# A nanobody against a CYTH domain-containing protein

The target was a CYTH domain-containing protein from Paenibacillus.

Target sequence: MAQEIERKWLLEAGELNVPGELKVIREQRIEQTYLAIHEAEELRIRAITDLGSGEVIHTHTFKRGWGIAREEVEYTISEGLYDQMIRLSGTTPLLKVRTTAELDGLHLEIDRYEQLDMTVVEVEFGSMAEAERFEPPAWFGLDISTNRSYSNKKVWQDLNPGR

Starting nanobody, numbered sequentially along the chain: QVQLVESGGGVVQTGDSLMLSCTVSGHTSSVNAMGWFRQTPRKQREFVAAIIVSTDLKIYGNSVKGRFTVSRDNAKNMVYLRMNSLKPEDTAVYFCAVAVSRQGYTLSAKDYDYWGQGTQVTVSS

Structure prediction before any mutation:
């Protein structure tokens, strides 16, 4: 089980104010469904469409932990298995589009949510020390890294009341 | 094989608003980004704003932060630049531009493949 260390910031009005060469690497549409959420543990599936090629992959992810450092197991699944799980779930997926970009050596994942007015920039780190020392550029907004109200599972739960 | 025509330029007063339009036609299915640039006689073209088409991510240059808004209308193949709180420093020829399909691209002027002819905006004091 690998450790994922990431911090997140809210971008005001879904906008970037960048001083130069933003390099766009990938553009993806992500459909995300939670199969189980219990305490610090979650199981989710995704359909990820590359918006340049049209290729779709499907993944299953287990995460455990709180805060910016969590244990993660992720692997691809077949489309058939994905479809079976979606039908069994009967829920509304969380929908977002992701721009993966580089700016001044910084690798950014910028997610625009399709079902609410929210845009988030995410940065992944190799260690807790690096994450804690990182000073975000001024155009990053509110740090939401440990705010559960902005977590993807909370957003998904809000889309699926009574689930 | 993409054609761009800007409109909406003119002479306005400090503090006014103005909306520029760009009609994008031709082989538009390959467009990755739509952008606005501006140029004064002695300077390189300055990045103003852009939209990443597939994700609708909007990007602005520092000099126009909070004053300008880029948007698009897919049904009409139009891109817009709404300019609020205009200043004399915003006086320039404004160009729309598009970047077409490739892996990995920047939003700098050199990576835009097709350009309009430009529209003059003059902001008097």
């Amino acid at each position: 089980m690998a450790q994922e260390i990431e911090r997140k910031w809210l971008l005001e009005a879904g906008e970037l104010n960048v001083p130069g060469e933003l390099k766009v690497i990938r553009e993806q549409r992500i459909e995300q469904t939670y199969l189980a959420i219990h305490e610090a543990e979650e199981l989710r599936i995704r359909a990820i469409t590359d918006l340049g090629s049209g290729e779709v992959i499907h993944t299953h992810t287990f995460k455990r932990g709180w805060g910016i450092a969590r244990e993660e197991v992720e692997y691809t699944i077949s489309e058939g298995l994905y479809d079976q799980m979606i039908r069994l779930s009967g829920t509304t997926p969380l929908l977002k589009v992701r721009t993966t970009a580089e700016l001044d050596g910084l690798h950014l994942e910028i997610d625009r949510y399709e079902q609410l007015d929210m845009t988030v920039v995410e940065v992944e780190f190799g260690s807790m020390a690096e994450a804690e020392r990182f000073e975000p550029p001024a155009w990053f907004g509110l740090d939401i890294s440990t705010n559960r109200s902005y977590s993807n599972k909370k957003v998904w739960q809000d889309l699926n009341p009574g689930r | 094989q993409v054609q761009l025509v800007e409109s909406g330029g003119g002479v306005v007063q400090t503090g006014d608003s103005l909306m520029l339009s760009c009609t994008v036609s031709g082989h538009t299915s390959s467009v990755n980004a739509m952008g606005w640039f501006r140029q004064t006689p002695r300077k390189q073209r300055e990045f103003v704003a852009a939209i990443i088409v597939s994700t609708d991510l909007k990007i602005y240059g520092n000099s126009v932060k909070g004053r300008f808004t880029v948007s698009r209308d897919n049904a009409k193949n139009m891109v817009y630049l709404r300019m609020n709180s205009l200043k004399p420093e915003d006086t320039a020829v404004y160009f729309c531009a598009v970047a077409v399909s490739r892996q990995g691209y920047t939003l700098s002027a050199k990576d835009y493949d097709y350009w309009g002819q430009g529209t003059q905006v003059t902001v008097s004091s």

All structures and binding effects described here came from computation, not from experiment.

## Leu57 and the CDR3 contact around Tyr105

The first variant combined L57T and Y105F, and it ranked far worse than the starting design, the initial baseline. Binder Leu57, in CDR2, had rested against target Leu16, Thr99 and Ile110. Binder Tyr105, in CDR3, had packed against target Val24, paired with its backbone and hydrogen-bonded to target Glu27. The mutations shortened a hydrophobic side chain and removed the tyrosine hydroxyl, but the variant could not be placed reliably on the target, and their effects could not be separated.

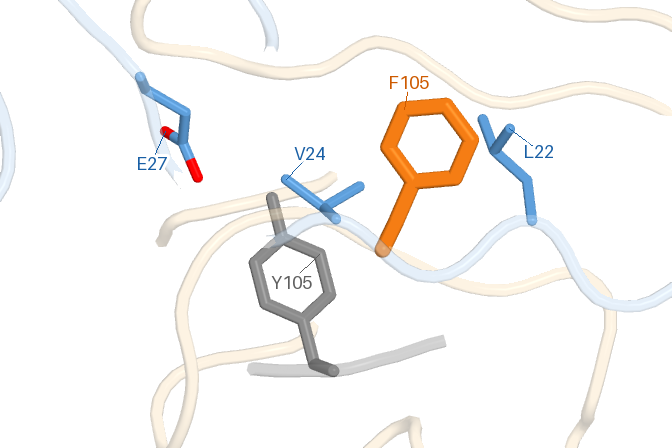
Y105F overlaid on the baseline pose, with the old side chain in gray, the new one in orange, and target Leu22, Val24 and Glu27 in blue. These views use one predicted model apiece and draw its polar contacts as dashes; some don't hold up in repeat predictions, and the text doesn't count them.

With Y105Q alone, predicted affinity was much lower. No dependable binding mode emerged. Glutamine can form hydrogen bonds, but it probably could not both cover target Val24 and reach Glu27 as the tyrosine had.

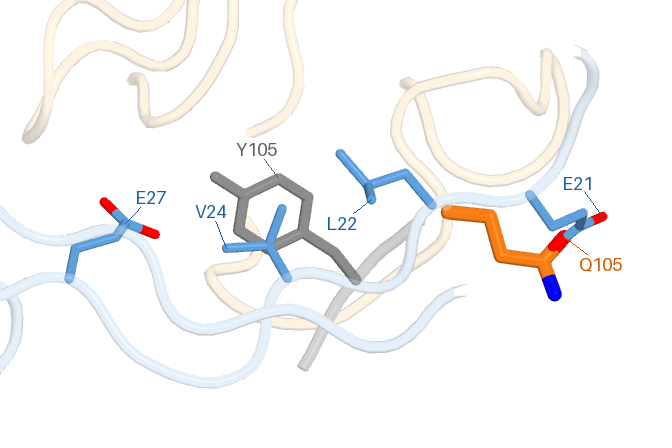
Y105Q overlaid on the baseline pose, near target Glu21, Leu22, Val24 and Glu27.

Next door in CDR3, G104S was predicted to be harmless but no real help, so the baseline stayed. The glycine had only grazed target Val24, whereas serine lay against target Ile25. Elsewhere, binder Ile59 gained contact with target Leu22 and binder Thr55 lost contact with target Glu27, small shifts that may have offset one another.

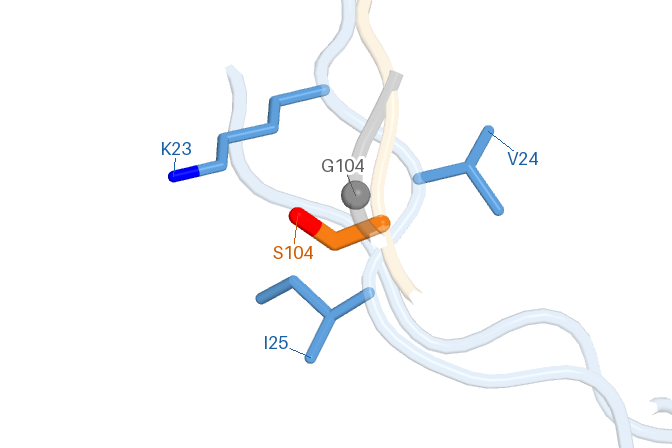
G104S beside target Lys23, Val24 and Ile25.

The single mutation L57M sent computed binding sharply down. Methionine kept the position hydrophobic, yet the variant had no convincing placement. This suggested that the patch of target Leu16, Thr99 and Ile110 suited the branched shape of leucine better than a longer, more flexible chain.

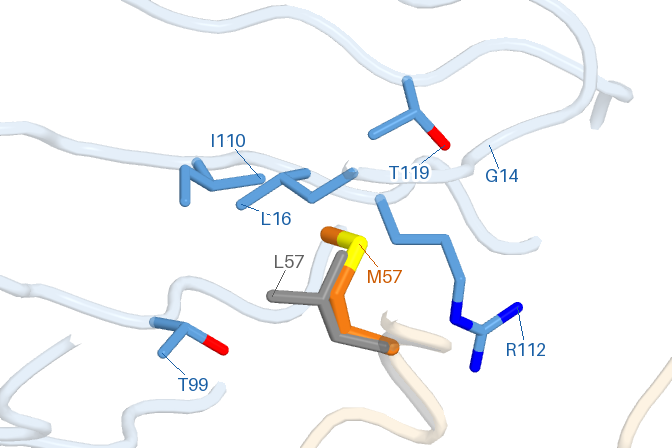
L57M overlaid on the baseline pose, among target residues including Leu16, Thr99, Ile110 and Arg112.

Together, L57S and T106N were predicted to be very harmful. Serine offered little to replace leucine's nonpolar packing, and the CDR3 mutation altered a threonine that had leaned on target Lys23. The modelled complex was too uncertain to apportion blame, although the result agreed with the other replacements of binder Leu57.

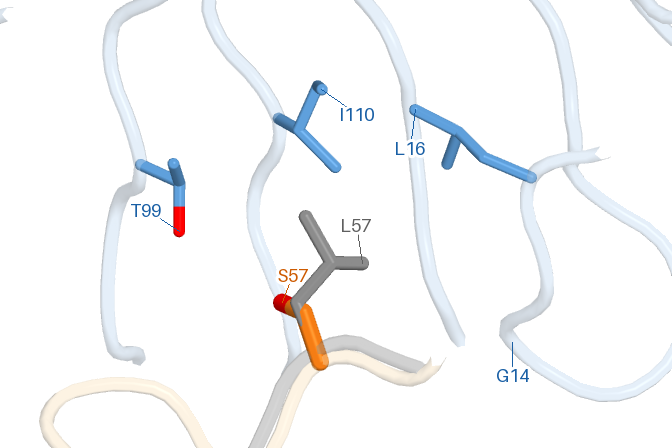
L57S overlaid on the baseline pose, with target Gly14, Leu16, Thr99 and Ile110.

## The CDR2 tip and the flanks of Tyr105

A variant carrying I52N and T55W in CDR2 ranked far worse. Both original residues had touched target Glu27, and binder Thr55 had also contacted target Val97 and formed hydrogen bonds with Thr99 and Arg112. Tryptophan may have been too bulky here, or asparagine a poor substitute for isoleucine's packing, but there was no trustworthy pose to consult.

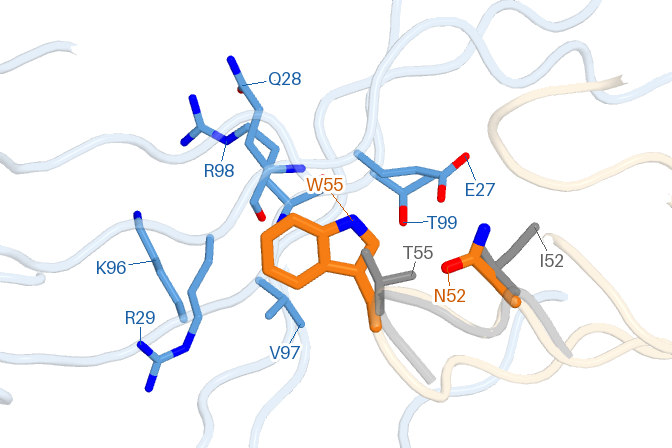
T55W and I52N overlaid on the baseline pose, near target residues including Glu27, Val97 and Thr99.

G104Q raised predicted affinity and was carried forward in a new baseline. Where glycine had made only glancing contact with target Val24, glutamine lay against target Lys23 and Ile25. Alternate side chains of a strand point the same way, so a long residue can span two of them. That reach may explain the difference from serine, which had packed against Ile25 alone.

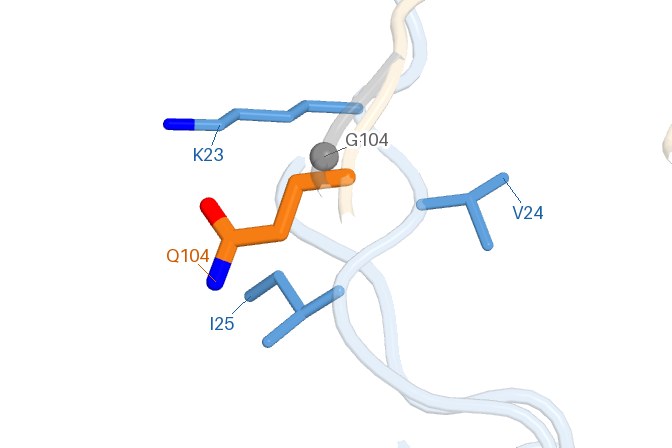
G104Q beside target Lys23, Val24 and Ile25.

Farther along CDR3, S108N left computed binding about level and was not kept. Binder Ser108 had shared a backbone hydrogen bond with target Gly20, while asparagine merely brushed target Glu21. The bond to this target loop apparently contributed little.

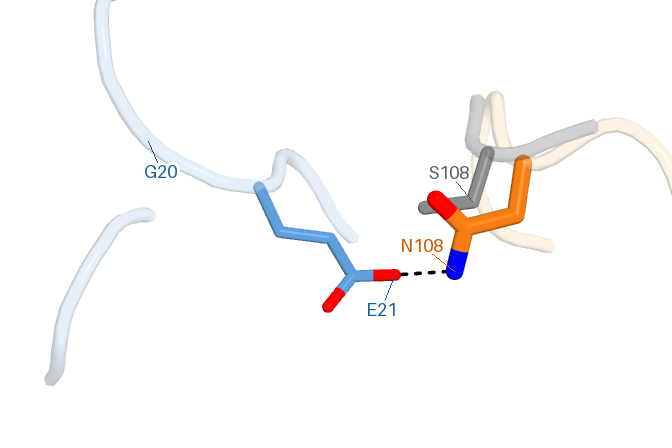
S108N next to target Gly20 and Glu21.

When Y105W was paired with L107M, predicted affinity fell far below the baseline. Tryptophan preserved the backbone pairing and packing with target Val24 but lost the hydrogen bond to Glu27. Methionine still touched target Leu22, but lacked the backbone bonds that binder Leu107 had made to target Gly20 and Leu22. Either loss could have mattered, and a new backbone bond from binder Lys58 to target Gly14 evidently did not compensate.

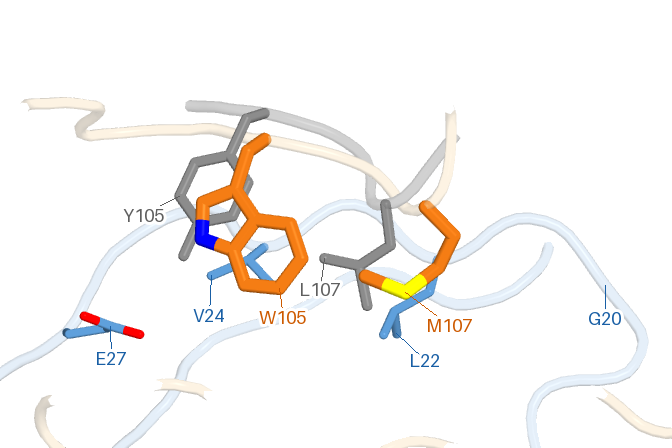
Y105W and L107M with target Gly20, Leu22, Val24 and Glu27.

## CDR2 and CDR3 along the target strands

Computed binding went down steeply with S54Y and L107V. In the baseline, binder Ser54 had hydrogen-bonded to target Glu27 and nestled against Leu51, while binder Leu107 had held target Gly20 and Leu22. Tyrosine might have crowded the first site, and beta-branched valine might have disturbed the second. Both ideas remained conjecture, because the variant settled into no clear pose.

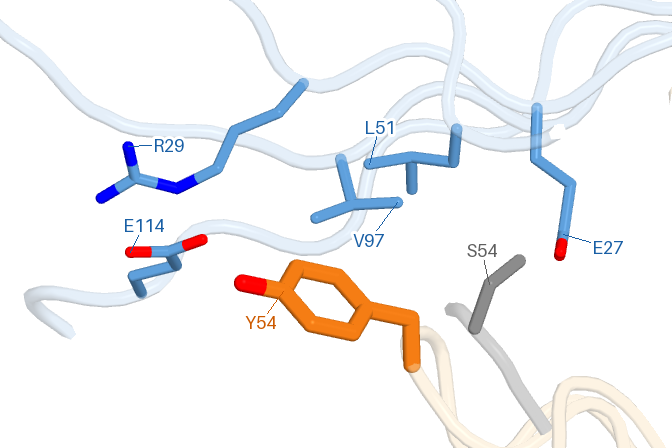
S54Y overlaid on the baseline pose, with target Glu27, Arg29, Leu51, Val97 and Glu114.

The combination of K58R and Q104G ranked worse. Binder Lys58, in CDR2, had paired its backbone with target Leu16, whereas arginine only skimmed target Gly14, Glu15 and Leu16. Restoring glycine removed the packing against target Lys23 and Ile25. Given the earlier result for G104Q alone, the reversal probably explained at least part of the decline, leaving the effect of arginine uncertain.

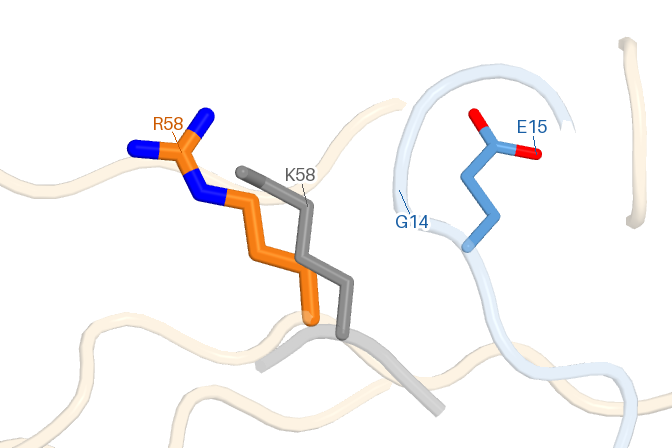
K58R near target Gly14 and Glu15.

T55I with S101N was predicted to be helpful, and both mutations joined the baseline. Threonine had touched target Val97 and hydrogen-bonded to Thr99. Isoleucine gave up that bond but packed across target Val97, Thr99, Ile110 and Arg112, a plausible match for their nonpolar surfaces. Binder position 101, in CDR3, made no lasting target contact before or after.

Other contacts shifted too. Binder Asn32 gained a hydrogen bond to target Glu27, binder Tyr105 packed against that glutamate, and binder Lys58 added a backbone bond to target Gly14, while binder Ile52, Ser54 and Leu57 lost some packing. The contacts made T55I the more obvious explanation, but an indirect effect of S101N could not be excluded.

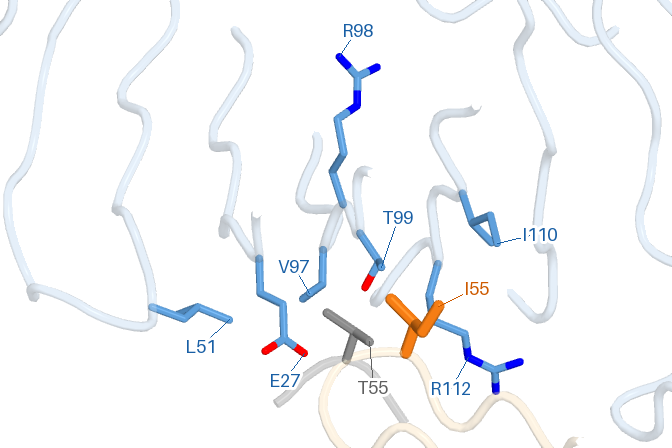
T55I among target residues including Val97, Thr99, Ile110 and Arg112.

At the same position, I55M ranked about equal to the baseline, so isoleucine stayed. Methionine kept the same packing partners, extended to target Arg98 and Asp111, and made a backbone hydrogen bond to target Arg112. The broader contact brought no predicted gain, perhaps because ordering a flexible side chain carries a cost.

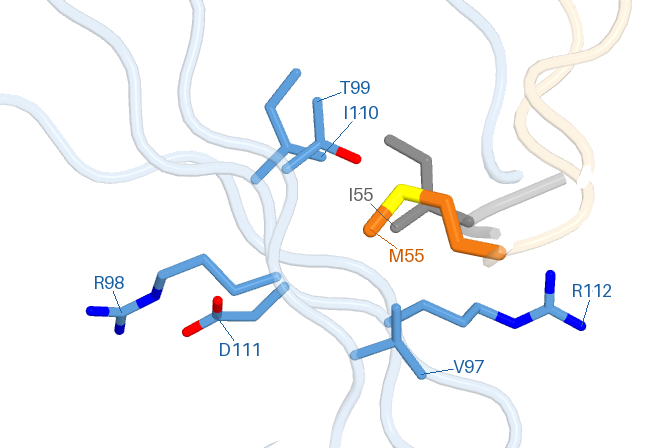
I55M with target Val97, Arg98, Thr99, Ile110, Asp111 and Arg112.

Predicted affinity was far lower for the variant bearing Y105F and L107I. Phenylalanine retained the backbone pairing and packing with target Val24 but lost its hold on target Glu27, and the bond from binder Asn32 to that glutamate also disappeared. Binder residue 107 touched the target only lightly as either leucine or isoleucine. The missing hydroxyl was therefore a plausible cause, although Y105F was never tested alone.

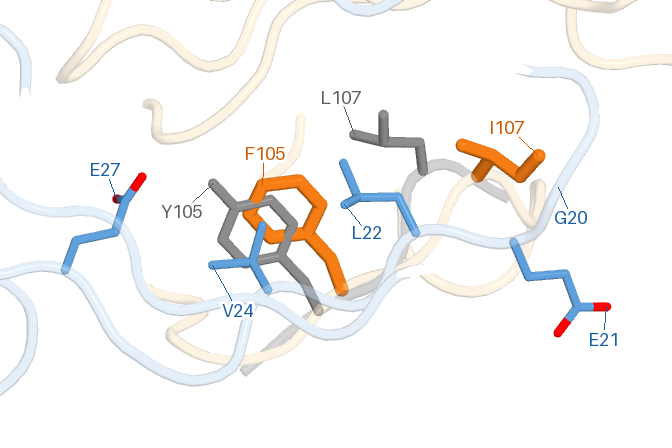
Y105F and L107I with target Gly20, Glu21, Leu22, Val24 and Glu27.

In CDR2, S54A made little difference to computed binding and was not adopted. Serine's hydrogen bond to target Glu27 gave way to faint contacts with target Glu27, Leu51, Val97 and Thr99. This hydroxyl seemed dispensable, possibly because binder Asn32 and Tyr105 already supplied the carboxylate with partners.

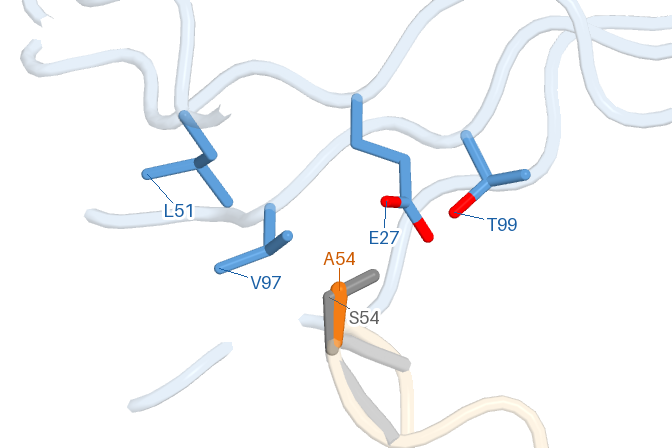
S54A near target Glu27, Leu51, Val97 and Thr99.

## The whole interface

The best design carried T55I, S101N and G104Q. It ranked far better than the starting nanobody, and its interface was predicted with confidence.

Final sequence: QVQLVESGGGVVQTGDSLMLSCTVSGHTSSVNAMGWFRQTPRKQREFVAAIIVSIDLKIYGNSVKGRFTVSRDNAKNMVYLRMNSLKPEDTAVYFCAVAVNRQQYTLSAKDYDYWGQGTQVTVSS

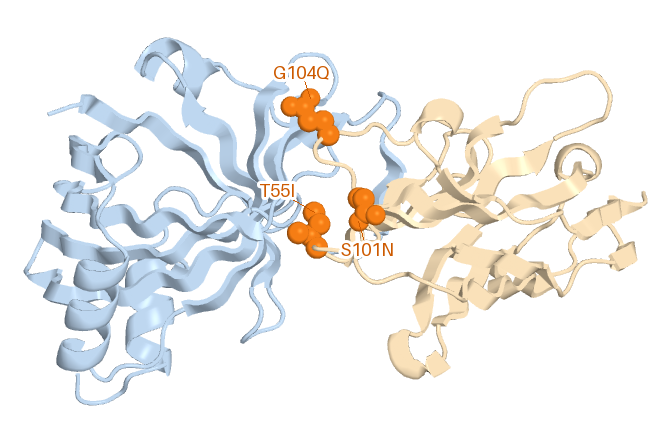
The final complex, with the target in pale blue, the binder in pale orange and the side chains changed by T55I, S101N and G104Q as orange spheres.

In the binder's CDR3, the predictions favored tyrosine at 105, with its ring on target Val24 and its hydroxyl on Glu27. Beside it, they preferred glutamine at 104, long enough to lie along the target strand at Ile25, over glycine or serine. In CDR2, they favored leucine at 57 against target Leu16 and, in designs carrying Asn101, a medium-sized hydrophobic residue at 55, either isoleucine or methionine, against target Val97, Thr99 and Ile110. Backbone pairing framed these contacts, joining binder Lys58 and Tyr60 to target Leu16 and binder Tyr105 to target Val24.

The predictions tolerated alanine at binder position 54 and asparagine at 108, but argued against replacing Leu57 or Tyr105, even with similar residues. Large aromatics at 54 or 55 and substitutions at 52, 58, 106 or 107 also appeared only in variants that ranked worse, though always alongside another mutation, which made them less certain things to avoid.